# Substitutions in a minibinder against a Clostridiales putative Se/S carrier protein

The target was the putative Se/S carrier protein-like domain-containing protein from a Clostridiales bacterium, possibly a single domain of it.

Target sequence: MKNNLILLRSITYAYKARDYLSRRGINVSVMRTPAAFTKCGCGYSIRVRQDAELVAEMLERIGIKVVGIERVD

Starting binder, 87 residues: MSVEEFLDELFEKLFDILEEEVPDEKIRDMLMYIIYSYFEGRVENYDDFLKALNSSELQKKLKKEKGISPKEAKKVLKKLVKKMKKQ

Folding the sequences together gives this model.
Amino acid sequence: MKNNLILLRSITYAYKARDYLSRRGINVSVMRTPAAFTKCGCGYSIRVRQDAELVAEMLERIGIKVVGIERVD
Amino acid sequence: MSVEEFLDELFEKLFDILEEEVPDEKIRDMLMYIIYSYFEGRVENYDDFLKALNSSELQKKLKKEKGISPKEAKKVLKKLVKKMKKQ
């Protein structure tokens, strides 16, 4: 199973995303973006186990800009 | 500053404090989410924030959550209020 980080610009967008996804049965957790990935100005991330590209598209549709998607082990 | 910028700065401080005070990542995430959900639409300035942290309604929500005891939740809230007042 892969874990993916969806990189976001702010902590409030991360929790807004978590709330939105939870209402659709998608459980994610918010975490501080690991230092390896922070060069893009994305201090906070949500951790998703599957379909990160689909989740990112869902977030973009409601106005939450996704800075990037990174795979983690 | 805008309300969004205020809330971002506020929640960044909360996250930092909870990282120091609550070692368990799952408990921290749960606490942050409950606080965020309660604050959404209710908090636009520091006075609103202090009132919200001390509200009986927030304390009731924290008491109902699995993974943290009511005593532990109350202790964490007291530390948050104390540390936030020093800012």
């Amino acid at each position: 199973m892969k874990n993916n980080l969806i990189l976001l610009r702010s902590i409030t967008y991360a929790y807004k995303a978590r709330d939105y996804l939870s209402r659709r049965g998608i459980n994610v957790s918010v975490m501080r973006t690991p230092a390896a990935f922070t060069k893009c100005g994305c201090g906070y991330s949500i951790r998703v186990r599957q379909d990160a590209e689909l989740v990112a598209e869902m977030l973009e549709r409601i106005g939450i800009k996704v800075v990037g998607i990174e795979r983690v082990d | 500053m805008s309300v969004e910028e205020f809330l971002d700065e506020l929640f960044e401080k909360l996250f930092d404090i909870l990282e120091e005070e609550v070692p368990d990542e799952k408990i921290r995430d749960m606490l942050m989410y409950i606080i965020y959900s309660y604050f959404e639409g209710r908090v636009e300035n520091y006075d609103d924030f202090l009132k919200a942290l001390n509200s009986s309604e927030l304390q009731k929500k924290l008491k109902k959550e699995k993974g943290i005891s009511p005593k532990e939740a109350k202790k964490v809230l007291k530390k948050l209020v104390k540390k936030m007042k020093k800012q």

The site spanned helices and strands of the target. The binder's first helix lay against target Ile11, Thr12 and Tyr44 and offered acidic side chains to target Arg32. Its second helix covered target Tyr15, Lys16, Arg18 and Asp19, and reached the target's strands at Ser29, Val30 and Arg47.

All structures and outcomes here were computed, and none was tested experimentally. A script chose the substitutions, and each variant was compared with its parent, the best design up to that point. Substitutions always refer to the binder.

## p.Met30Asn and p.Tyr33Phe

Together, p.Met30Asn and p.Tyr33Phe were predicted to boost binding greatly, and this variant became the parent. In the binder's second helix, Met30 had lacked a stable partner, whereas Asn30 hydrogen-bonded to target Arg18. Phe33 gave up tyrosine's hydrogen bond to target Asp19 but kept its ring against target Tyr15, Arg18 and Asp19.

Binder Asp29 also gained a backbone hydrogen bond to target Arg18 and contact with target Tyr15 and Val30. A closer fit around the arginine may explain the gain, though neither substitution was tested alone.

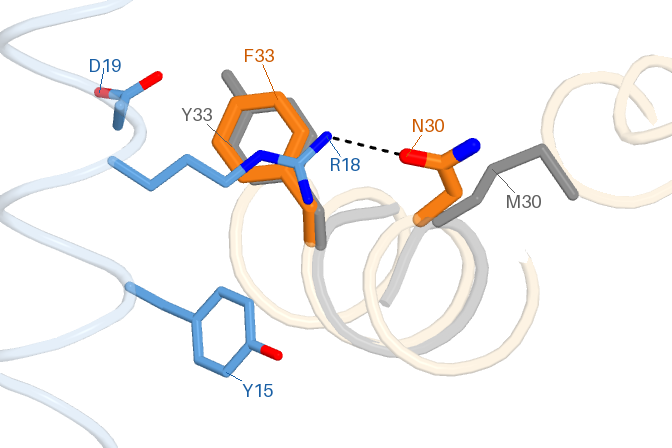
The p.Tyr33Phe and p.Met30Asn substitutions, with old side chains in gray, new ones in orange, and target Tyr15, Arg18 and Asp19 in blue. Here and below, any dashes link polar atoms that lie close in one sampled model; the discussion ignores those that don't recur across predictions.

## p.Phe11Asp and p.Glu40His

The variant with p.Phe11Asp and p.Glu40His underperformed badly in silico. In the binder's first helix, a ring resting on target Thr12 became a carboxylate hydrogen-bonded to it. The loop substitution removed a negative charge near target Asp19, which should have been welcome, so the likelier cost was placing aspartate beside the target's nonpolar Ile11.

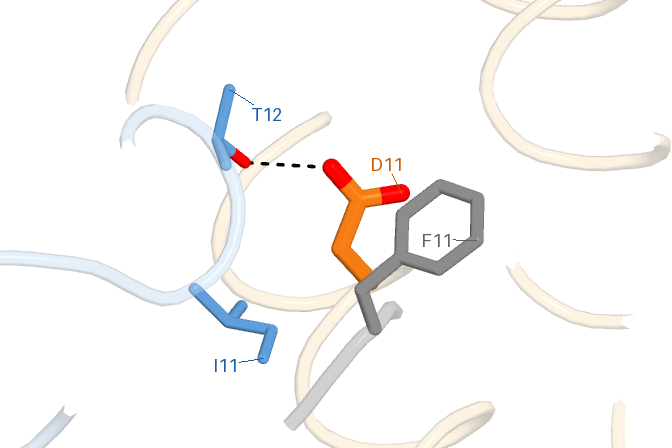
Close-up of p.Phe11Asp with target Ile11 and Thr12.

## p.Glu4His, p.Asp8Arg, p.Glu25Pro and p.Asp29Gln

Combining p.Glu4His, p.Asp8Arg, p.Glu25Pro and p.Asp29Gln was computed to be highly unfavorable. Binder position 4 stayed peripheral, but Arg8 lost the hydrogen bonding to target Thr12. Pro25 and Gln29 gave up salt bridges to target Arg47 and Arg18, respectively. Stripping acids from a surface that faced arginines plausibly did much of the damage.

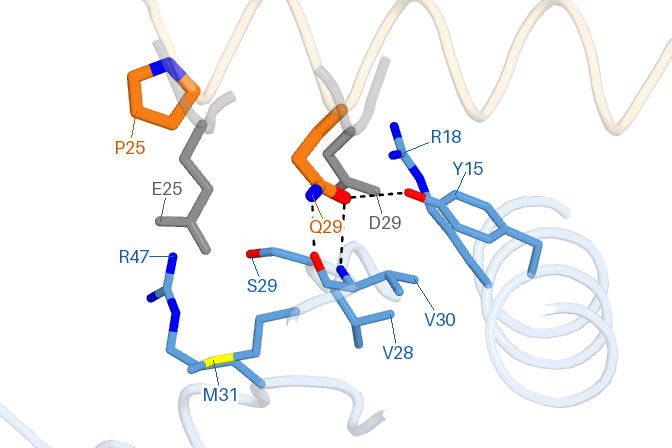
The p.Asp29Gln and p.Glu25Pro substitutions with target Tyr15, Arg18, Val30 and Arg47.

## p.Phe11Ile and p.Glu25Arg

With p.Phe11Ile and p.Glu25Arg, the design was far less likely to bind, by the model. The new isoleucine kept contact with target Thr12 and added target Ile11. Binder Arg25 hydrogen-bonded to target Ser29, but replaced the salt bridge to target Arg47 with a meeting of positive charges. That repulsion may have disturbed binder Asp29, which lost its bond to the target's Val30 backbone.

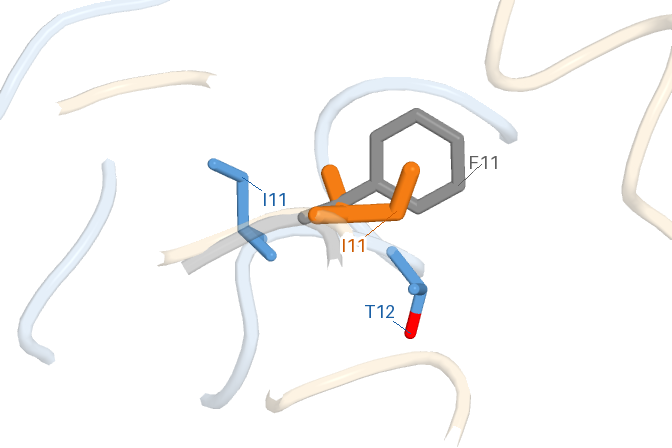
Close-up of p.Phe11Ile with target Ile11 and Thr12.

## p.Asp8Val and p.Phe11Met

The pair p.Asp8Val and p.Phe11Met was predicted to be harmless but no improvement, so the parent stayed. Binder Val8 touched target Thr12 without aspartate's hydrogen bonds, and Met11 leaned on target Ile11 instead of Thr12. Either those bonds mattered little or nonpolar contacts, including a new one from binder Leu7 to target Thr12, compensated.

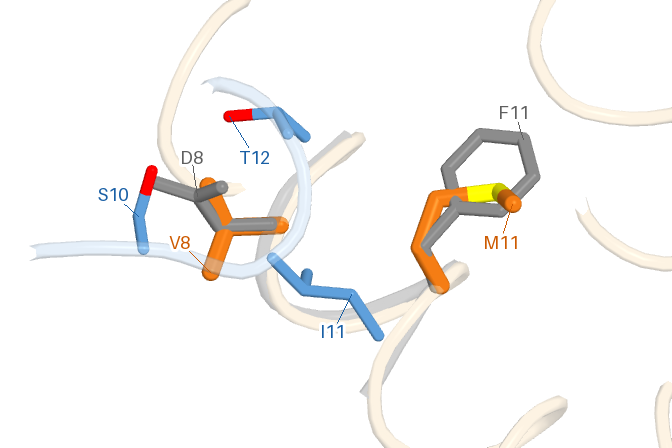
The p.Asp8Val and p.Phe11Met substitutions with target Ser10, Ile11 and Thr12.

## p.Glu4Asp, p.Asp16Glu, p.Asp29Asn and p.Met32Leu

The set p.Glu4Asp, p.Asp16Glu, p.Asp29Asn and p.Met32Leu was predicted to diminish binding. Binder Asp4 had no lasting contact, and Glu16 lost the salt bridge to target Arg32. Asn29 preserved hydrogen bonding but lacked a charge to pair with target Arg18, while Leu32 kept target Tyr15 and let go of target Ile11. Several modest losses may have added up.

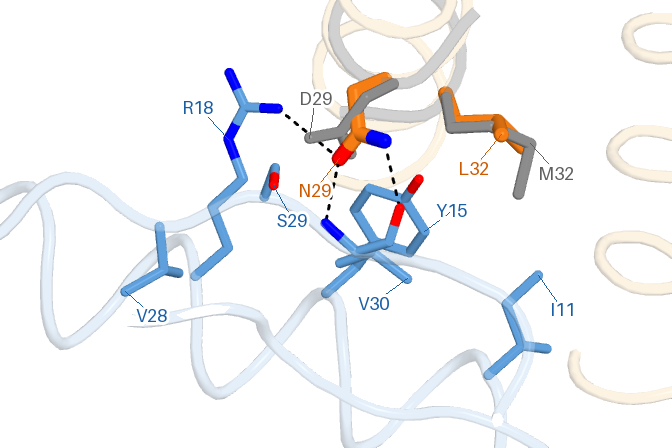
The p.Asp29Asn and p.Met32Leu substitutions with target Ile11, Tyr15, Arg18 and Val30.

## p.Asp8Glu, p.Asp29Met, p.Phe33Met and p.Ser37His

A variant carrying p.Asp8Glu, p.Asp29Met, p.Phe33Met and p.Ser37His greatly underperformed in silico. Binder Glu8 added a hydrogen bond to the target's Ile11 backbone, His37 bonded to target Asp19, and Met33 kept the ring's partners. Met29, however, lost aspartate's polar links to target Tyr15, Arg18 and Val30, which probably outweighed those additions.

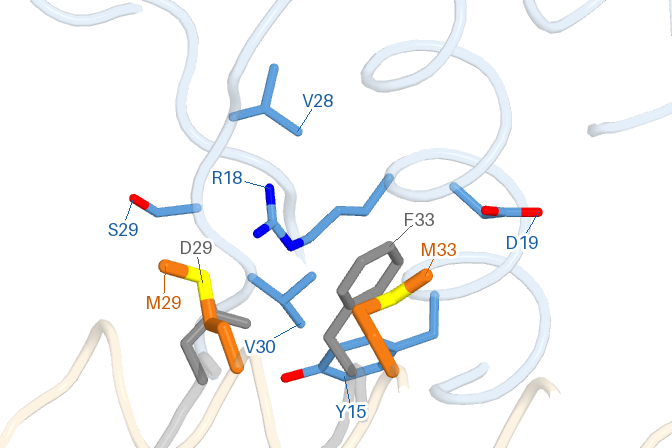
The p.Asp29Met and p.Phe33Met substitutions with target Tyr15, Arg18, Asp19 and Val30.

## p.Glu12Ala, p.Glu25Ile, p.Phe33Leu and p.Ser37Leu

Introducing p.Glu12Ala, p.Glu25Ile, p.Phe33Leu and p.Ser37Leu was computed to be unfavorable. Binder Ala12 only grazed target Tyr44, where glutamate had rested, and Ile25 could not pair with target Arg47. Leu33 lost contact with target Arg18. Leu37 settled against target Asp19, apparently too little to repay those losses.

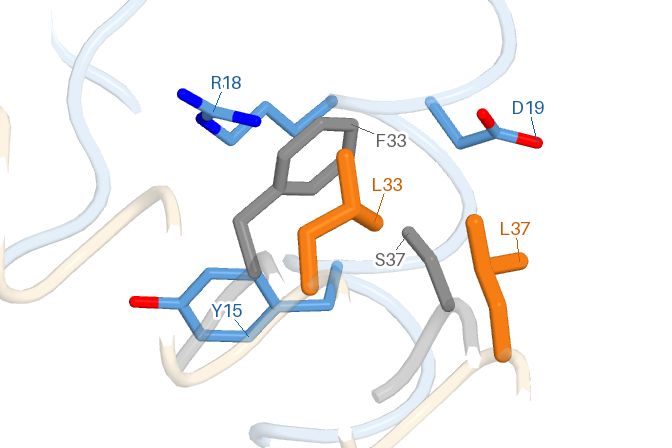
The p.Phe33Leu and p.Ser37Leu substitutions with target Tyr15, Arg18 and Asp19.

## p.Glu4Val and p.Asp16Glu

Predicted binding after p.Glu4Val and p.Asp16Glu was essentially unchanged, and the parent was retained. Binder position 4 lost only a glancing contact with target Tyr13. Glu16 again failed to keep the salt bridge to target Arg32, suggesting that this link was dispensable, perhaps because binder Glu19 still paired with that arginine.

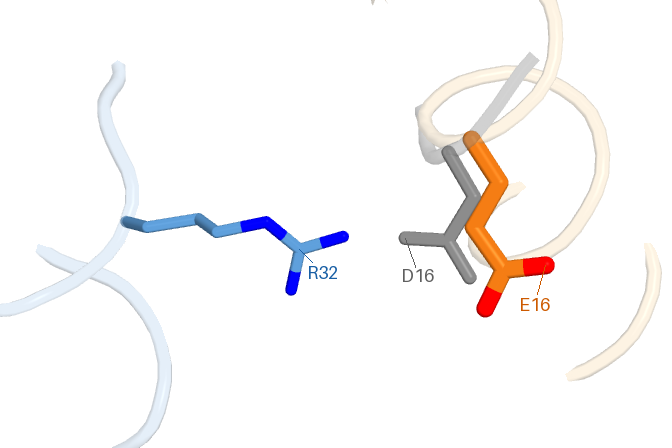
Close-up of p.Asp16Glu with target Arg32.

## p.Asp29Glu and p.Phe33Leu

Pairing p.Asp29Glu with p.Phe33Leu was predicted to be harmful. Binder Glu29 kept the salt bridge to target Arg18, but neighboring Asn30 lost its hydrogen bond to that residue, and Leu33 no longer lay against target Tyr15. Keeping the charge was not enough here: the longer acid, the missing ring or both may have loosened the fit.

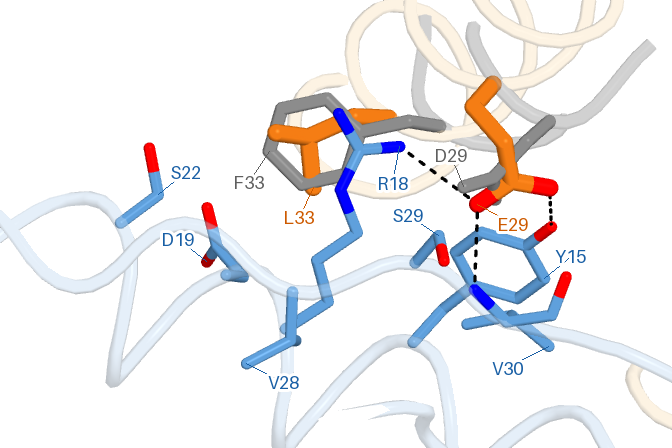
The p.Asp29Glu and p.Phe33Leu substitutions with target Tyr15, Arg18, Asp19 and Val30.

## p.Phe11Ile and p.Phe33Asn

By the model, p.Phe11Ile with p.Phe33Asn made binding much less likely. The isoleucine again touched target Ile11 and Thr12. Small, polar Asn33 retained target Arg18 but lost target Tyr15 and Asp19, and binder Asp29 shed contacts too. The second helix seemed to miss the broad face of phenylalanine, although isoleucine may have shared the blame.

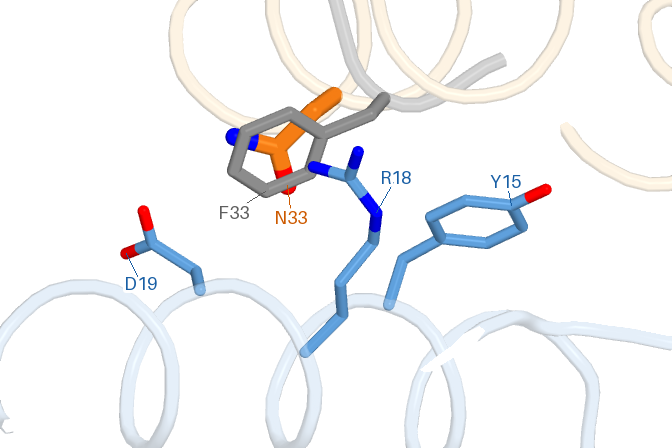
Close-up of p.Phe33Asn with target Tyr15, Arg18 and Asp19.

## p.Phe15Leu and p.Asp29Ser

The combination of p.Phe15Leu and p.Asp29Ser was predicted to diminish binding sharply. In the binder's first helix, Phe15 had spanned target Ile11, Arg32 and Tyr44, and leucine fell short of the tyrosine. Serine reduced the network of binder Asp29 to hydrogen bonding with target Arg18. Both replacements may have been too small to bridge the target's helix and strands.

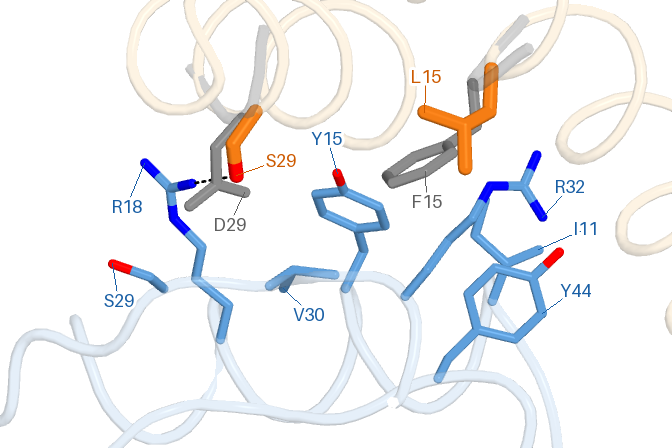
The p.Asp29Ser and p.Phe15Leu substitutions with target Ile11, Tyr15, Arg18, Arg32 and Tyr44.

## p.Phe11Leu, p.Phe15His, p.Glu19Arg and p.Asp29Asn

Taken together, p.Phe11Leu, p.Phe15His, p.Glu19Arg and p.Asp29Asn were computed to be strongly unfavorable. Binder Leu11 added contact with target Ile11. However, His15 lost touch with target Arg32, and Arg19 put a like charge beside that arginine in place of a salt bridge. With Asn29 also losing the ion pair to target Arg18, poor charge matching was a likely cause.

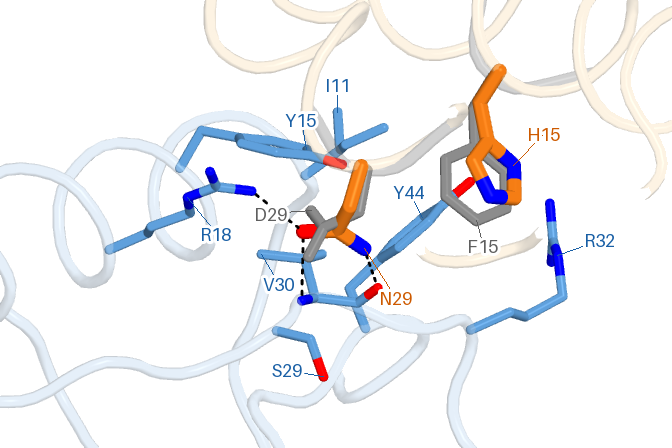
The p.Asp29Asn and p.Phe15His substitutions with target Ile11, Arg18, Arg32 and Tyr44.

## p.Phe11Val and p.Phe15Glu

The variant bearing p.Phe11Val and p.Phe15Glu underperformed severely in silico. It could not be placed reliably on the target, leaving no new contacts to interpret. The original rings had together covered target Ile11, Thr12, Arg32 and Tyr44, so a small side chain and an acid presumably removed needed nonpolar surface.

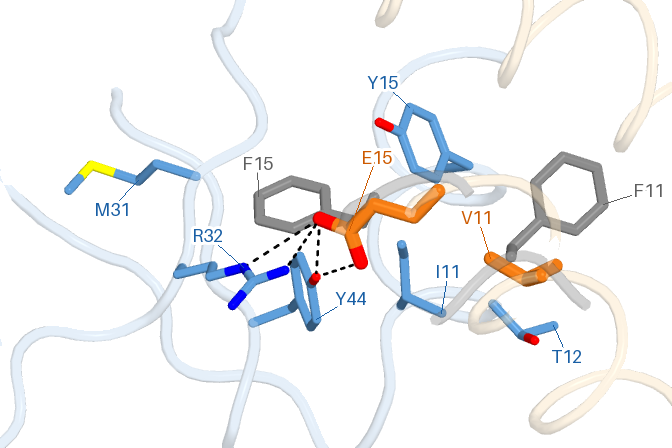
The p.Phe15Glu and p.Phe11Val substitutions with target Ile11, Thr12, Arg32 and Tyr44.

## p.Phe11Leu, p.Ser37Arg, p.Phe39Met and p.Ile68Val

With p.Phe11Leu, p.Ser37Arg, p.Phe39Met and p.Ile68Val, the variant outperformed the parent in silico and replaced it. Binder Leu11 reached target Ile11 as well as Thr12. Arg37 lay against target Asp19, which serine had only brushed, though it also approached the positive target Arg23.

Binder Met39, in the second helix, and Val68, in a loop, made no stable target contact, like their predecessors. Better packing at positions 11 and 37 is a plausible explanation, but the credit cannot be divided.

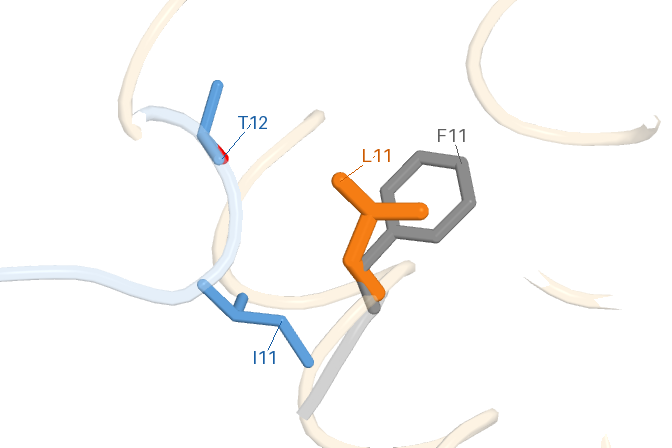
Close-up of p.Phe11Leu with target Ile11 and Thr12.

## p.Phe33Tyr and p.Tyr36Val

On the new parent, p.Phe33Tyr and p.Tyr36Val were predicted to be very harmful. Binder Tyr33 regained its hydrogen bond to target Asp19. Val36 touched only target Tyr15, whereas tyrosine had also covered target Lys16 and Asp19. That lost coverage may have been costly, and the restored hydroxyl at position 33 could also have been a liability.

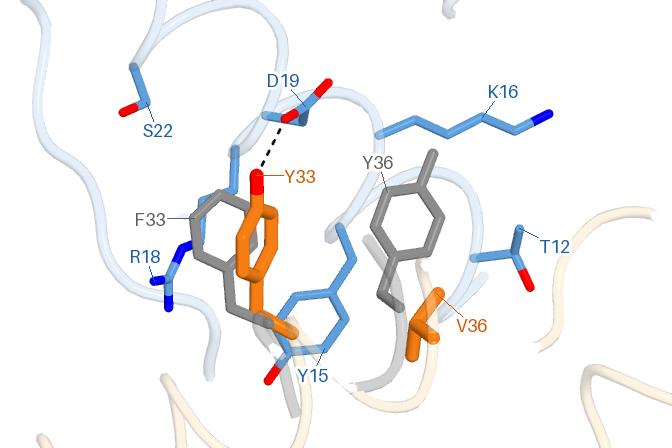
The p.Phe33Tyr and p.Tyr36Val substitutions with target Tyr15, Lys16, Arg18 and Asp19.

## p.Met32Lys and p.Phe33Met

After p.Met32Lys and p.Phe33Met, the model found the design far less likely to bind. Binder Met33 kept the ring's partners, but Lys32 held only target Tyr15 and lost target Ile11. Binder Leu11 also came away from target Ile11 and Thr12. A charge beside this nonpolar patch may have unsettled it, though the loss of the ring could have contributed.

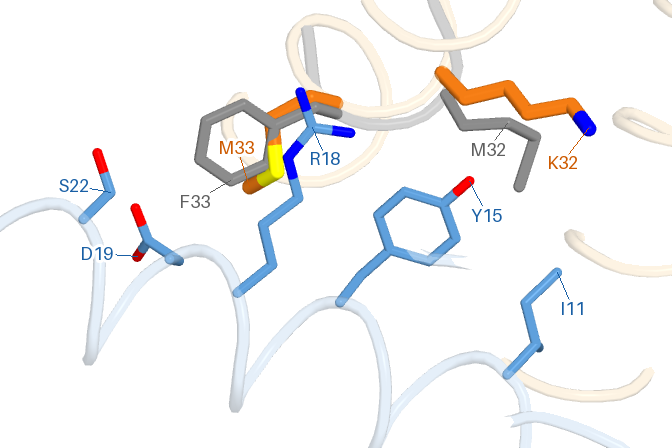
The p.Phe33Met and p.Met32Lys substitutions with target Ile11, Tyr15, Arg18 and Asp19.

## p.Asp8Met and p.Asp29Trp

The pair p.Asp8Met and p.Asp29Trp was computed to be very unfavorable, and no dependable bound arrangement emerged. Binder Asp8, which hydrogen-bonded to target Thr12, had been replaced before without net cost. Suspicion therefore fell on the bulky tryptophan, placed where a compact acid had linked target Tyr15, Arg18 and Val30.

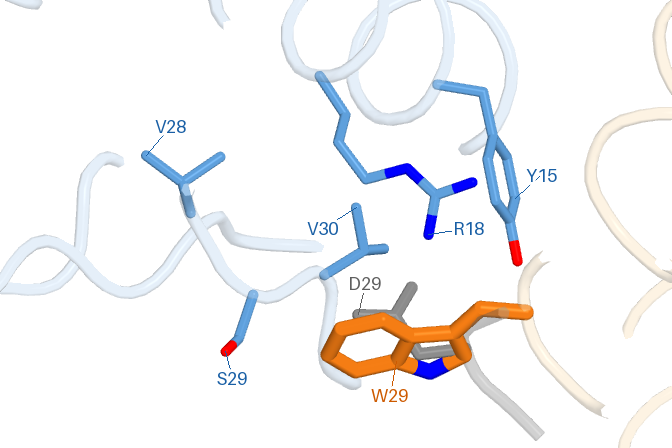
Close-up of p.Asp29Trp with target Tyr15, Arg18, Ser29 and Val30.

## The resulting design

The best design carried p.Phe11Leu, p.Met30Asn, p.Tyr33Phe, p.Ser37Arg, p.Phe39Met and p.Ile68Val. It far outperformed the starting binder in silico, with a confidently predicted interface.

Final sequence: MSVEEFLDELLEKLFDILEEEVPDEKIRDNLMFIIYRYMEGRVENYDDFLKALNSSELQKKLKKEKGVSPKEAKKVLKKLVKKMKKQ

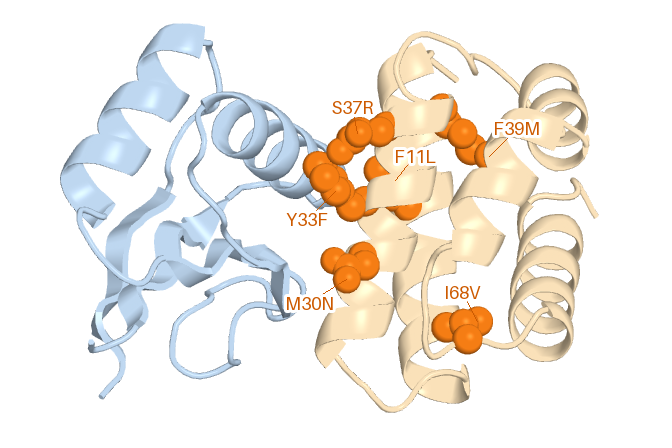
The whole final complex, with the target in pale blue, the binder in pale orange, and side chains that differ from the start as orange spheres.

## What this target wants from a binder

The predictions favored aspartate at binder position 29, linking target Tyr15, Arg18 and the Val30 backbone. Every variant that replaced it fared worse, although substitutions always came in groups, so lessons about single positions remain inferences. Nearby, the preferred binder had Asn30 bonded to target Arg18, with the rings of Phe33 and Tyr36 covering the target helix around Tyr15 and Asp19. Arg37 was accommodated beside them.

Around target Ile11, the predictions favored nonpolar binder residues: leucine at 11, phenylalanine at 15 and methionine at 32. They also favored acids at binder positions 19 and 25, facing target Arg32 and Arg47. Binder positions 4, 8 and 16 appeared more forgiving.

The changes to avoid, by the model, were positive charges opposite target Arg32 or Arg47, charged residues at binder positions 11, 15 or 32, and smaller or nonaromatic side chains at 15, 33 or 36. An extra hydrogen bond elsewhere did not make up for such losses.